# Refining a nanobody against a PemK/MazF family toxin

The starting design is a 116-residue nanobody (VHH), modeled against a PemK/MazF family toxin from a type II toxin-antitoxin system of Pseudomonadota. All structures and effects described here are computed, not measured by experiment.

Target sequence: MKRGDLITVAMQGDFGKPRPALVIQADSFDGLPTVSVLPVTGTLTTAPLLRVTVQPDKENGLRKVSQVMIDKVITVKRDKTGEAFGRINANLMTEIERRLALFLGIVR

Starting nanobody: QLQLVESGGGLVQAGGSMRLSCAASGSIRTDGMGWHRQAPGKQRELVAAIEGGETYYDDSVKGRFTISRDNTKNTVYLQMNSLKVEDTAVYYCARGAKDINYWAYWGQGTQVTVSS

Folding the sequences together gives this model.
Amino acid sequence: MKRGDLITVAMQGDFGKPRPALVIQADSFDGLPTVSVLPVTGTLTTAPLLRVTVQPDKENGLRKVSQVMIDKVITVKRDKTGEAFGRINANLMTEIERRLALFLGIVR
Amino acid sequence: QLQLVESGGGLVQAGGSMRLSCAASGSIRTDGMGWHRQAPGKQRELVAAIEGGETYYDDSVKGRFTISRDNTKNTVYLQMNSLKVEDTAVYYCARGAKDINYWAYWGQGTQVTVSS
Repeated sequence: MKRGDLITVAMQGDFGKPRPALVIQADSFDGLPTVSVLPVTGTLTTAPLLRVTVQPDKENGLRKVSQVMIDKVITVKRDKTGEAFGRINANLMTEIERRLALFLGIVR
Repeated sequence: QLQLVESGGGLVQAGGSMRLSCAASGSIRTDGMGWHRQAPGKQRELVAAIEGGETYYDDSVKGRFTISRDNTKNTVYLQMNSLKVEDTAVYYCARGAKDINYWAYWGQGTQVTVSS
């Protein structure tokens, strides 16, 4: 499991259906019992600073146009995660990282 | 729990045709269904998909392969024509429910071998 991987996460209140999520923690923390992720939703909204649109491609393994939810960082137990089914490309990861840093107030 | 079972694979000569079937244990009417393939040493790749009245084909198979489905039999088909040696792979049927943006369910696969 590495930063930029798309995994599935089983969360309470999801009616038992695993949901896609993007791994955002640094790879040096891969030994932790938890994983910090951003949800990746198939429900599209107009929120240009808080949603990053991802088009399906061969590397990301998504089935439909999806959005990364910048404002919804979650930390889950590793035993609630599935195997990586894809990866977000480097250019889009850079954009996601920039928006996350802005949202968290880390950059000026 | 939805089950997917592929059949119809085997050995075929280059230039030949083959039809794969994927039987689902439940309704697939509102779902996205797709065929993926994995050649030895390569990543699994989407070959064709169908959802509603819309179809998708990878450029490498466009014009040669046709995906279709029979909602009354809960079965998805892949008609493969003008087969090439590079089409040799294990072919997997996969399903994503209407509200699910990834391929959640997978069959066990069926081998297709195209000989020259």

Numbering is sequential along each chain and follows no antibody scheme.

The binder's third hypervariable loop, CDR3, supplies most of the interface. Its Gly96, Ala97, Ile100 and Asn101 make backbone hydrogen bonds to target Arg63, against which binder Trp103 also rests. Binder Tyr102 covers a largely nonpolar patch formed by target Thr8, Pro20 and Phe85. Around this core, the binder's acids pair with the target's bases: Glu45 with Lys58, Glu51 with Arg63 and Lys64, and Asp99 with Lys17.

Each round mutates the running best, initially this design, and only improvements are carried forward.

## Round 1: Gly96 to Tyr

Here is the call for Gly96 to Tyr: predicted binding is sharply down. The glycine's backbone hydrogen-bonds to target Arg63, whereas the variant cannot be placed reliably on the target. A large ring may not fit where there was no side chain.

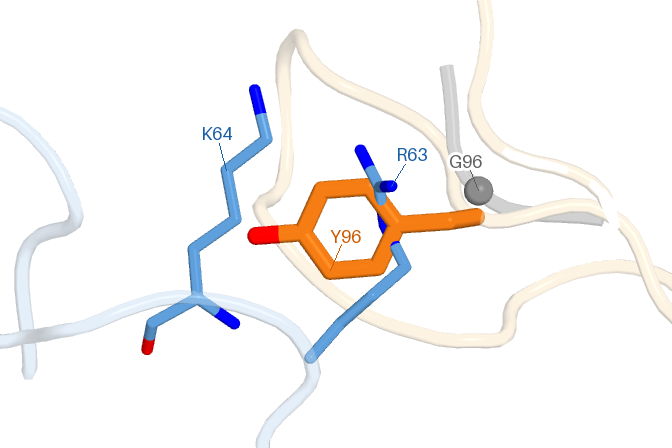
Gly96 to Tyr is overlaid on the earlier pose, with the old residue gray, the new one orange, and target Arg63 and Lys64 blue. Only one of the repeated predictions is pictured each time, with dashes for its possible hydrogen bonds; only those that persist from model to model count as bonds in the text.

## Round 2: Gly96 to Leu, Asp99 to Arg, Tyr102 to Trp

With Gly96 to Leu, Asp99 to Arg and Tyr102 to Trp, modeled affinity is far below that of the running best. No dependable pose emerges. Leucine adds bulk near target Arg63, arginine reverses the charge that paired with target Lys17, and tryptophan enlarges the ring on the nonpolar patch. Their effects cannot be separated here.

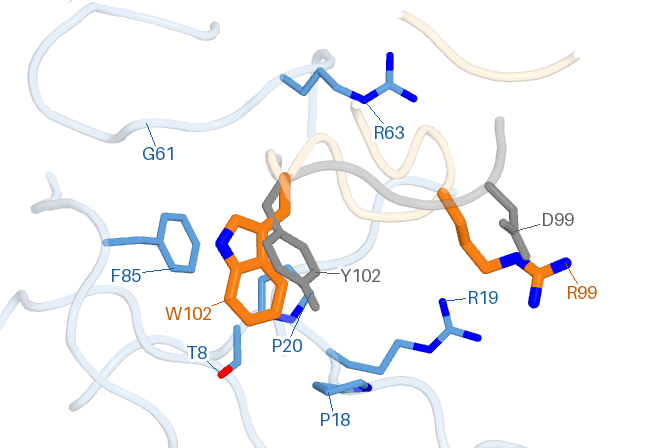
Tyr102 to Trp and Asp99 to Arg are overlaid on the earlier pose near target Thr8, Pro20, Arg63 and Phe85.

## Round 3: Gly96 to Thr, Lys98 to Asp, Tyr102 to Met

When Gly96 to Thr, Lys98 to Asp and Tyr102 to Met are modeled, the complex is greatly destabilized and its geometry becomes uncertain. The original residues contact target Arg63, Lys64 and the nonpolar patch, respectively. Every variant lacking Gly96 has fared badly, suggesting a need for glycine's size or flexibility, though only round 1 isolates that position.

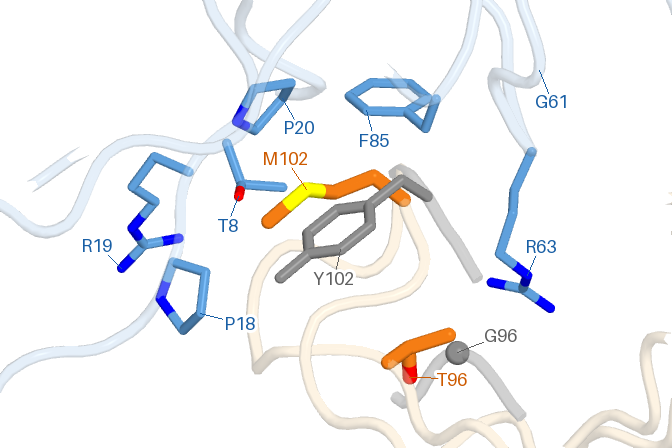
Tyr102 to Met and Gly96 to Thr appear with target Thr8, Pro20, Arg63 and Phe85.

## Round 4: Asn101 to Lys

Asn101 to Lys is worth a look, because it severely impairs predicted binding. The asparagine touches target Gly42 and hydrogen-bonds to target Ser66 and the Val40 backbone. The variant finds no convincing pose, perhaps because a long, positive side chain is unwelcome beside target Arg63 and Lys64.

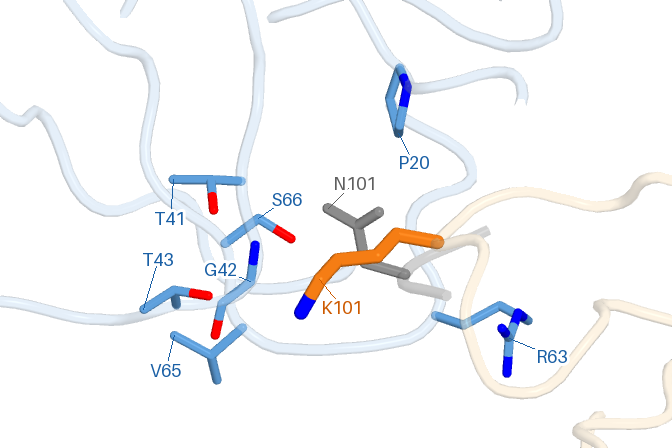
Asn101 to Lys is shown among target Pro20, Gly42, Arg63 and Ser66.

## Round 5: Glu51 to Gln

For Glu51 to Gln, the call is that computed binding falls steeply, with no reliable placement. Glutamine keeps the shape of this CDR2 residue but lacks its charge, so the salt bridges to target Arg63 and Lys64 are the likely loss.

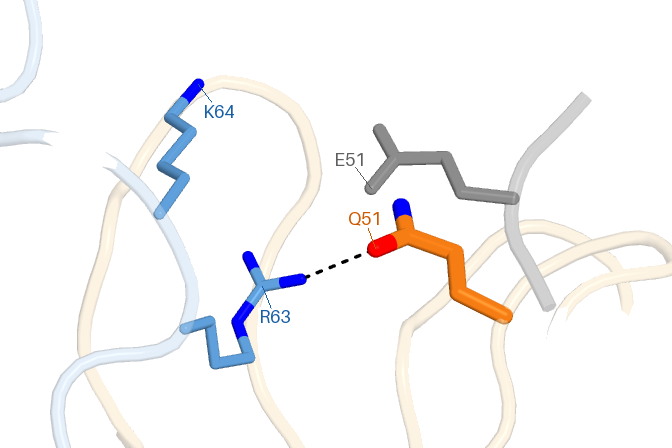
Glu51 to Gln is shown beside target Arg63 and Lys64.

## Round 6: Asp58 to Lys, Ala97 to Val

Seemingly, the variant with Asp58 to Lys and Ala97 to Val has much lower predicted affinity than the running best. Its pose is unresolved. Binder Asp58 only grazes target Lys58, but a lysine there could repel it, while branched valine could disturb the backbone bond from binder Ala97 to target Arg63.

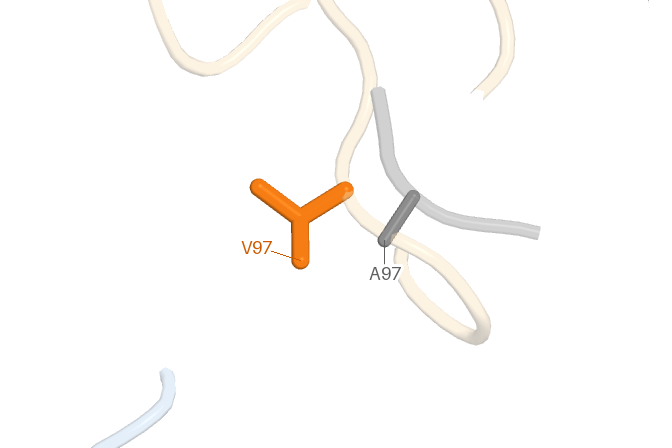
Ala97 to Val is shown with no target residue close enough to draw.

## Round 7: Trp103 to Glu

Modeling Trp103 to Glu strongly destabilizes the complex and leaves no trustworthy pose. Tryptophan offers target Arg63 a broad aromatic surface, a common partner for arginine. An opposite charge apparently cannot replace that packing. The starting design remains the running best.

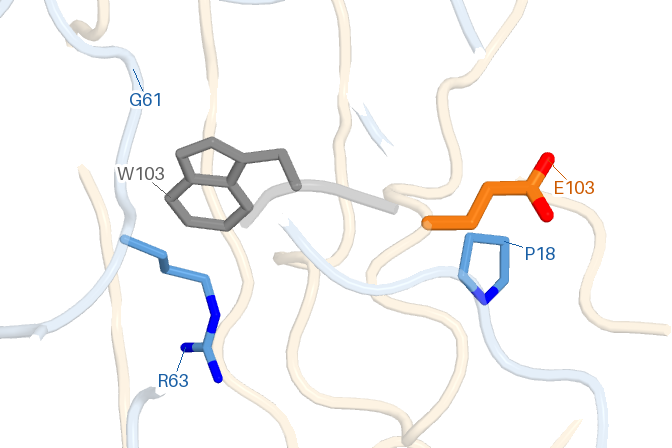
Trp103 to Glu is overlaid on the earlier pose near target Pro18, Gly61 and Arg63.

## Round 8: Asp58 to Glu, Ile100 to Val, Tyr102 to Trp

The combination of Asp58 to Glu, Ile100 to Val and Tyr102 to Trp deserves attention, because it improves predicted binding. The longer Glu58 reaches target Lys58, Val100 keeps the backbone bond to target Arg63, and Trp102 covers the nonpolar patch plus target Pro18.

In the binder's framework, Gln43 now meets target Glu59, and Leu46 packs against target Lys58 and pairs backbones with it. Binder Glu51 loses its bridge to target Lys64, and Gly96 its bond to target Arg63. No single mutation can be credited from this round, and all three enter the running best.

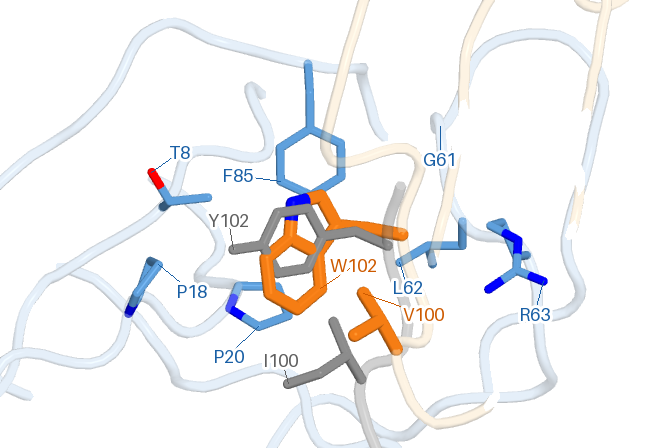
Tyr102 to Trp and Ile100 to Val appear with target Thr8, Pro18, Pro20, Arg63 and Phe85.

## Round 9: Asn101 to Asp, Trp102 to Tyr, Trp103 to Tyr

Here is the call for Asn101 to Asp, Trp102 to Tyr and Trp103 to Tyr: expected binding is far down. Smaller rings may cover the nonpolar patch and target Gly61 and Arg63 less well, and aspartate lacks asparagine's side-chain hydrogen-bond donor. Without a credible pose, the cause stays open.

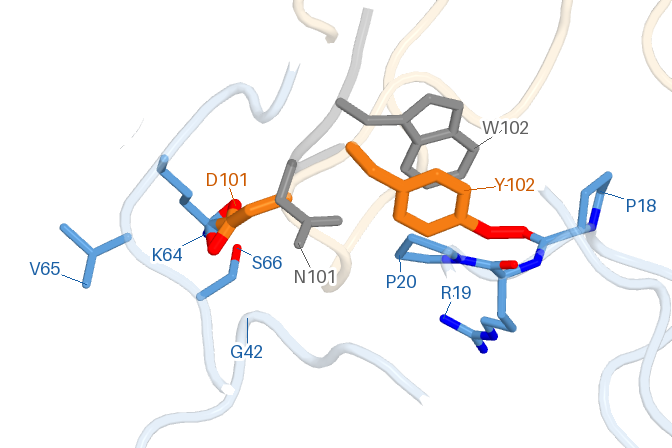
Trp102 to Tyr and Asn101 to Asp appear with target Pro18, Pro20, Gly42 and Ser66.

## Round 10: Asn101 to Trp

The Asn101 to Trp variant's computed affinity, compared with that of the running best, is much higher. The hydrogen bond to target Ser66 goes, but the indole lies against target Pro20, Thr41, Gly42 and Lys64, and the backbone still pairs with target Arg63. Binder Trp102 also gains target Leu62, while binder Lys98 loses its bond to target Lys64. Broader packing plausibly outweighs the lost polar contacts, and Trp101 is carried forward.

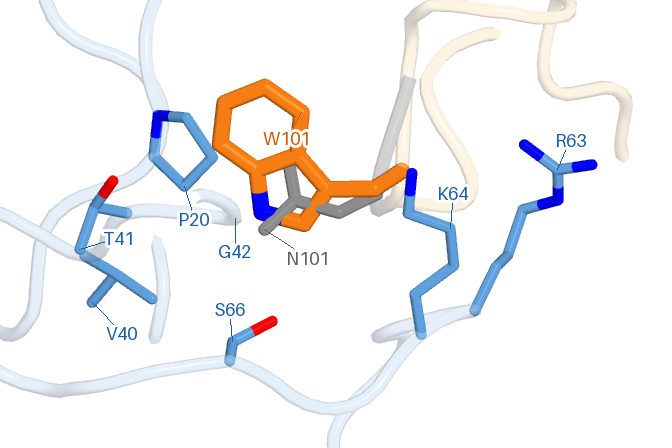
Asn101 to Trp is shown among target Pro20, Thr41, Gly42, Lys64 and Ser66.

## Round 11: Trp102 to Tyr

When Trp102 to Tyr is modeled, the complex is greatly destabilized. Tyrosine retains most of the patch but trades packing on target Pro18 for a hydrogen bond to its backbone, and binder Ala97 loses its bond to target Arg63. This surface seems to reward the larger ring more than an added hydrogen bond, so Trp102 stays.

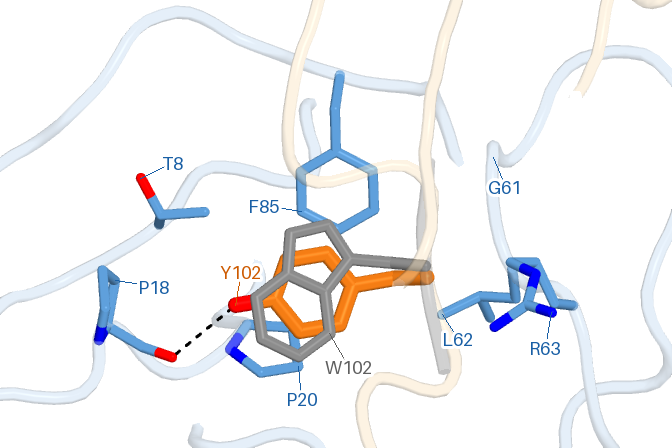
Trp102 to Tyr is shown against target Thr8, Pro18, Pro20, Leu62 and Phe85.

## Round 12: Val100 to Asp

Val100 to Asp is worth a look, because it hardly moves predicted binding. Aspartate keeps the backbone bond to target Arg63 and adds a salt bridge to target Lys17. Binder Lys98 and Trp101 gain hydrogen bonds, and Trp102 exchanges target Leu62 for Lys17. The added contacts bring no clear benefit, possibly because stripping water from a charge is costly. Val100 stays.

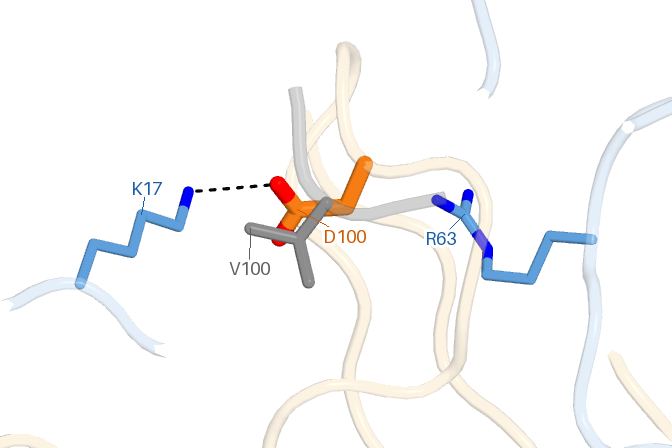
Val100 to Asp is shown with target Lys17 and Arg63.

## Round 13: Gly32 to Pro, Trp103 to Pro

For Gly32 to Pro with Trp103 to Pro, the call is a large drop in modeled binding, with no settled pose. Gly32, in CDR1, merely brushes target Arg63, whereas Trp103 packs against it and pairs backbones with target Gly61. Proline has neither an aromatic ring nor a backbone NH, and it could distort either loop.

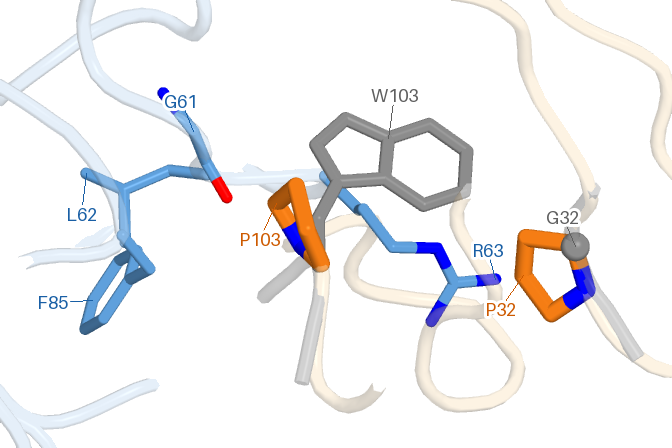
Trp103 to Pro and Gly32 to Pro are overlaid on the earlier pose near target Gly61, Leu62, Arg63 and Phe85.

## Round 14: Glu58 to Gly

Seemingly, the Glu58 to Gly variant has about the same predicted affinity as the running best. Glycine gives up the packing against target Lys58 and makes no lasting contact of its own, which suggests that this packing contributes little. Glu58 is retained.

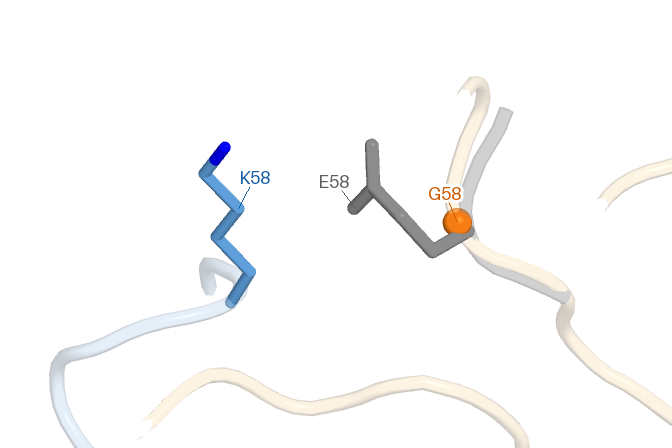
Binder Glu58 to Gly is shown beside target Lys58.

## Round 15: Glu51 to Tyr, Trp102 to Tyr

When Glu51 to Tyr and Trp102 to Tyr are modeled together, the complex is severely destabilized and has no well-defined arrangement. The acid that paired with target Arg63 is gone, which probably hurts, but Trp102 to Tyr is already very damaging alone.

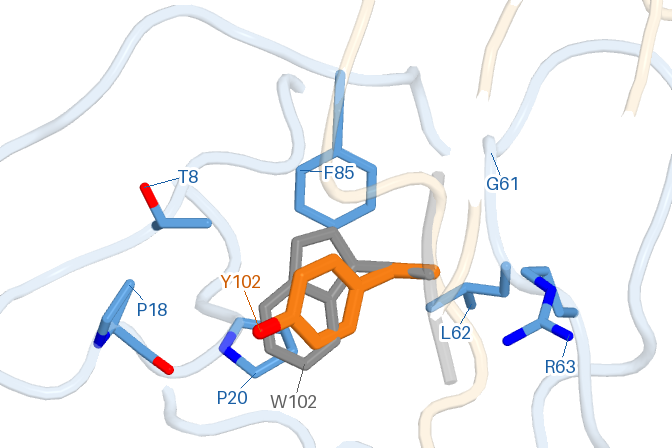
Trp102 to Tyr is overlaid on the earlier pose near target Thr8, Pro18, Pro20 and Phe85.

## Round 16: Trp101 to Arg

Trp101 to Arg deserves attention, because it greatly weakens computed binding. Arginine keeps contact with target Gly42, Arg63 and Lys64 and hydrogen-bonds to target Ser66, but no longer packs against target Pro20 and Thr41. As with lysine in round 4, a flexible cation appears ill suited to this basic neighborhood.

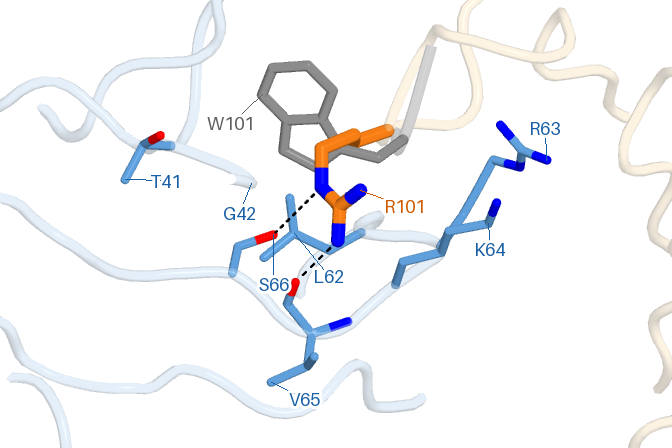
Trp101 to Arg is shown among target Thr41, Gly42, Arg63, Lys64 and Ser66.

## Round 17: Glu58 to Asp, Trp101 to Tyr

Here is the call for Glu58 to Asp with Trp101 to Tyr: predicted binding is up. Binder Asp58 forms a salt bridge with target Lys58. Tyr101 preserves tryptophan's packing partners and adds a hydrogen bond to the target's Val40 backbone. Elsewhere, binder Asp99 pairs with target Lys64 and Trp106 meets target Phe85, while Trp102 leaves target Leu62. Either mutation could account for the gain, and both join the running best.

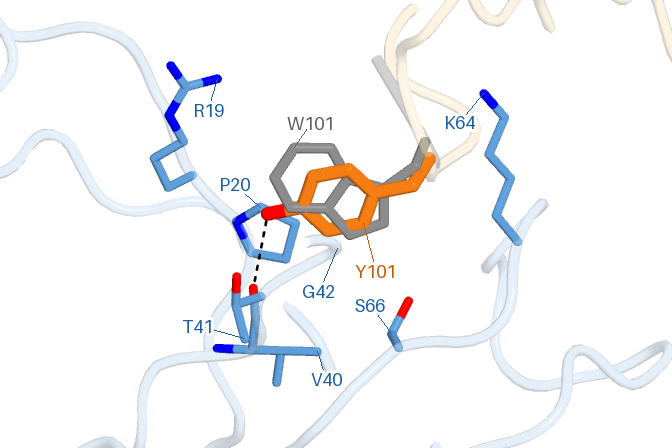
Trp101 to Tyr is shown among target Pro20, Val40, Thr41, Gly42 and Lys64.

## Round 18: Tyr101 to Trp, Trp102 to Tyr, Trp103 to Tyr

With Tyr101 to Trp, Trp102 to Tyr and Trp103 to Tyr, expected affinity is far below that of the running best. Trp101 hydrogen-bonds to target Ser66 instead of Val40, Tyr103 keeps its predecessor's contacts, and binder Asp99 loses its bridge to target Lys64. Tyr102 adds contacts with target Leu62 and the Pro18 backbone, yet round 11 makes it a likely contributor to the loss. None of these mutations is kept.

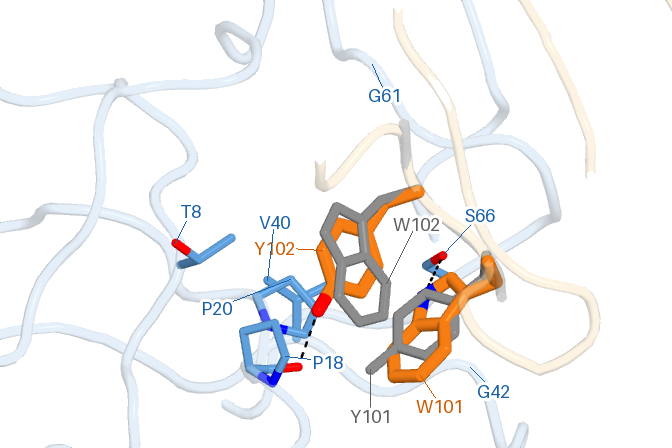
Tyr101 to Trp and Trp102 to Tyr appear with target Thr8, Pro18, Pro20, Val40 and Ser66.

## The final design and what the target wants

The overall best is the design from round 17, predicted to bind far better than the start. It carries Ile100 to Val, Asn101 to Tyr and Tyr102 to Trp, with binder position 58 back at aspartate.

Final nanobody: QLQLVESGGGLVQAGGSMRLSCAASGSIRTDGMGWHRQAPGKQRELVAAIEGGETYYDDSVKGRFTISRDNTKNTVYLQMNSLKVEDTAVYYCARGAKDVYWWAYWGQGTQVTVSS

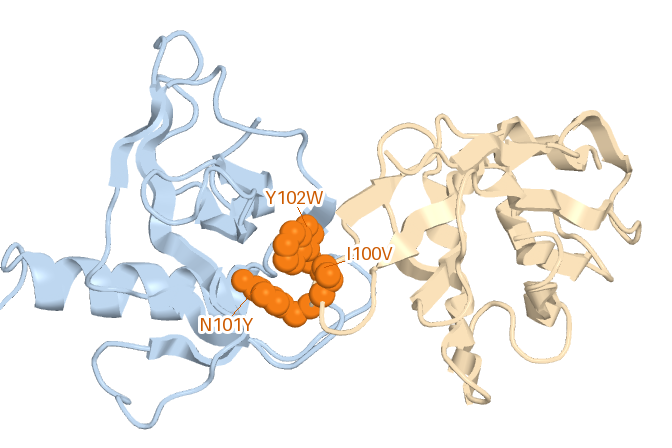
The final complex shows the target in pale blue and the binder in pale orange, with side chains that differ from the start as orange spheres.

The predictions favor an aromatic stretch in CDR3. Position 101 suits tyrosine or tryptophan against target Pro20, Thr41, Gly42 and Lys64. Position 102 prefers tryptophan on target Thr8, Pro20 and Phe85, and position 103 is best left as tryptophan beside target Gly61 and Arg63.

They also favor preserving the network around target Arg63, with an acid at binder position 51, glycine at 96, and the backbone hydrogen bonds of CDR3. Binder positions 58 and 100 are more forgiving, tolerating glycine and aspartate respectively.

The changes to avoid, by these predictions, are a positive charge at 101, a smaller ring at 102, an acid at 103, bulk at 96 and loss of charge at 51. Broad aromatic packing around an intact backbone network appears to count for more than an extra polar contact.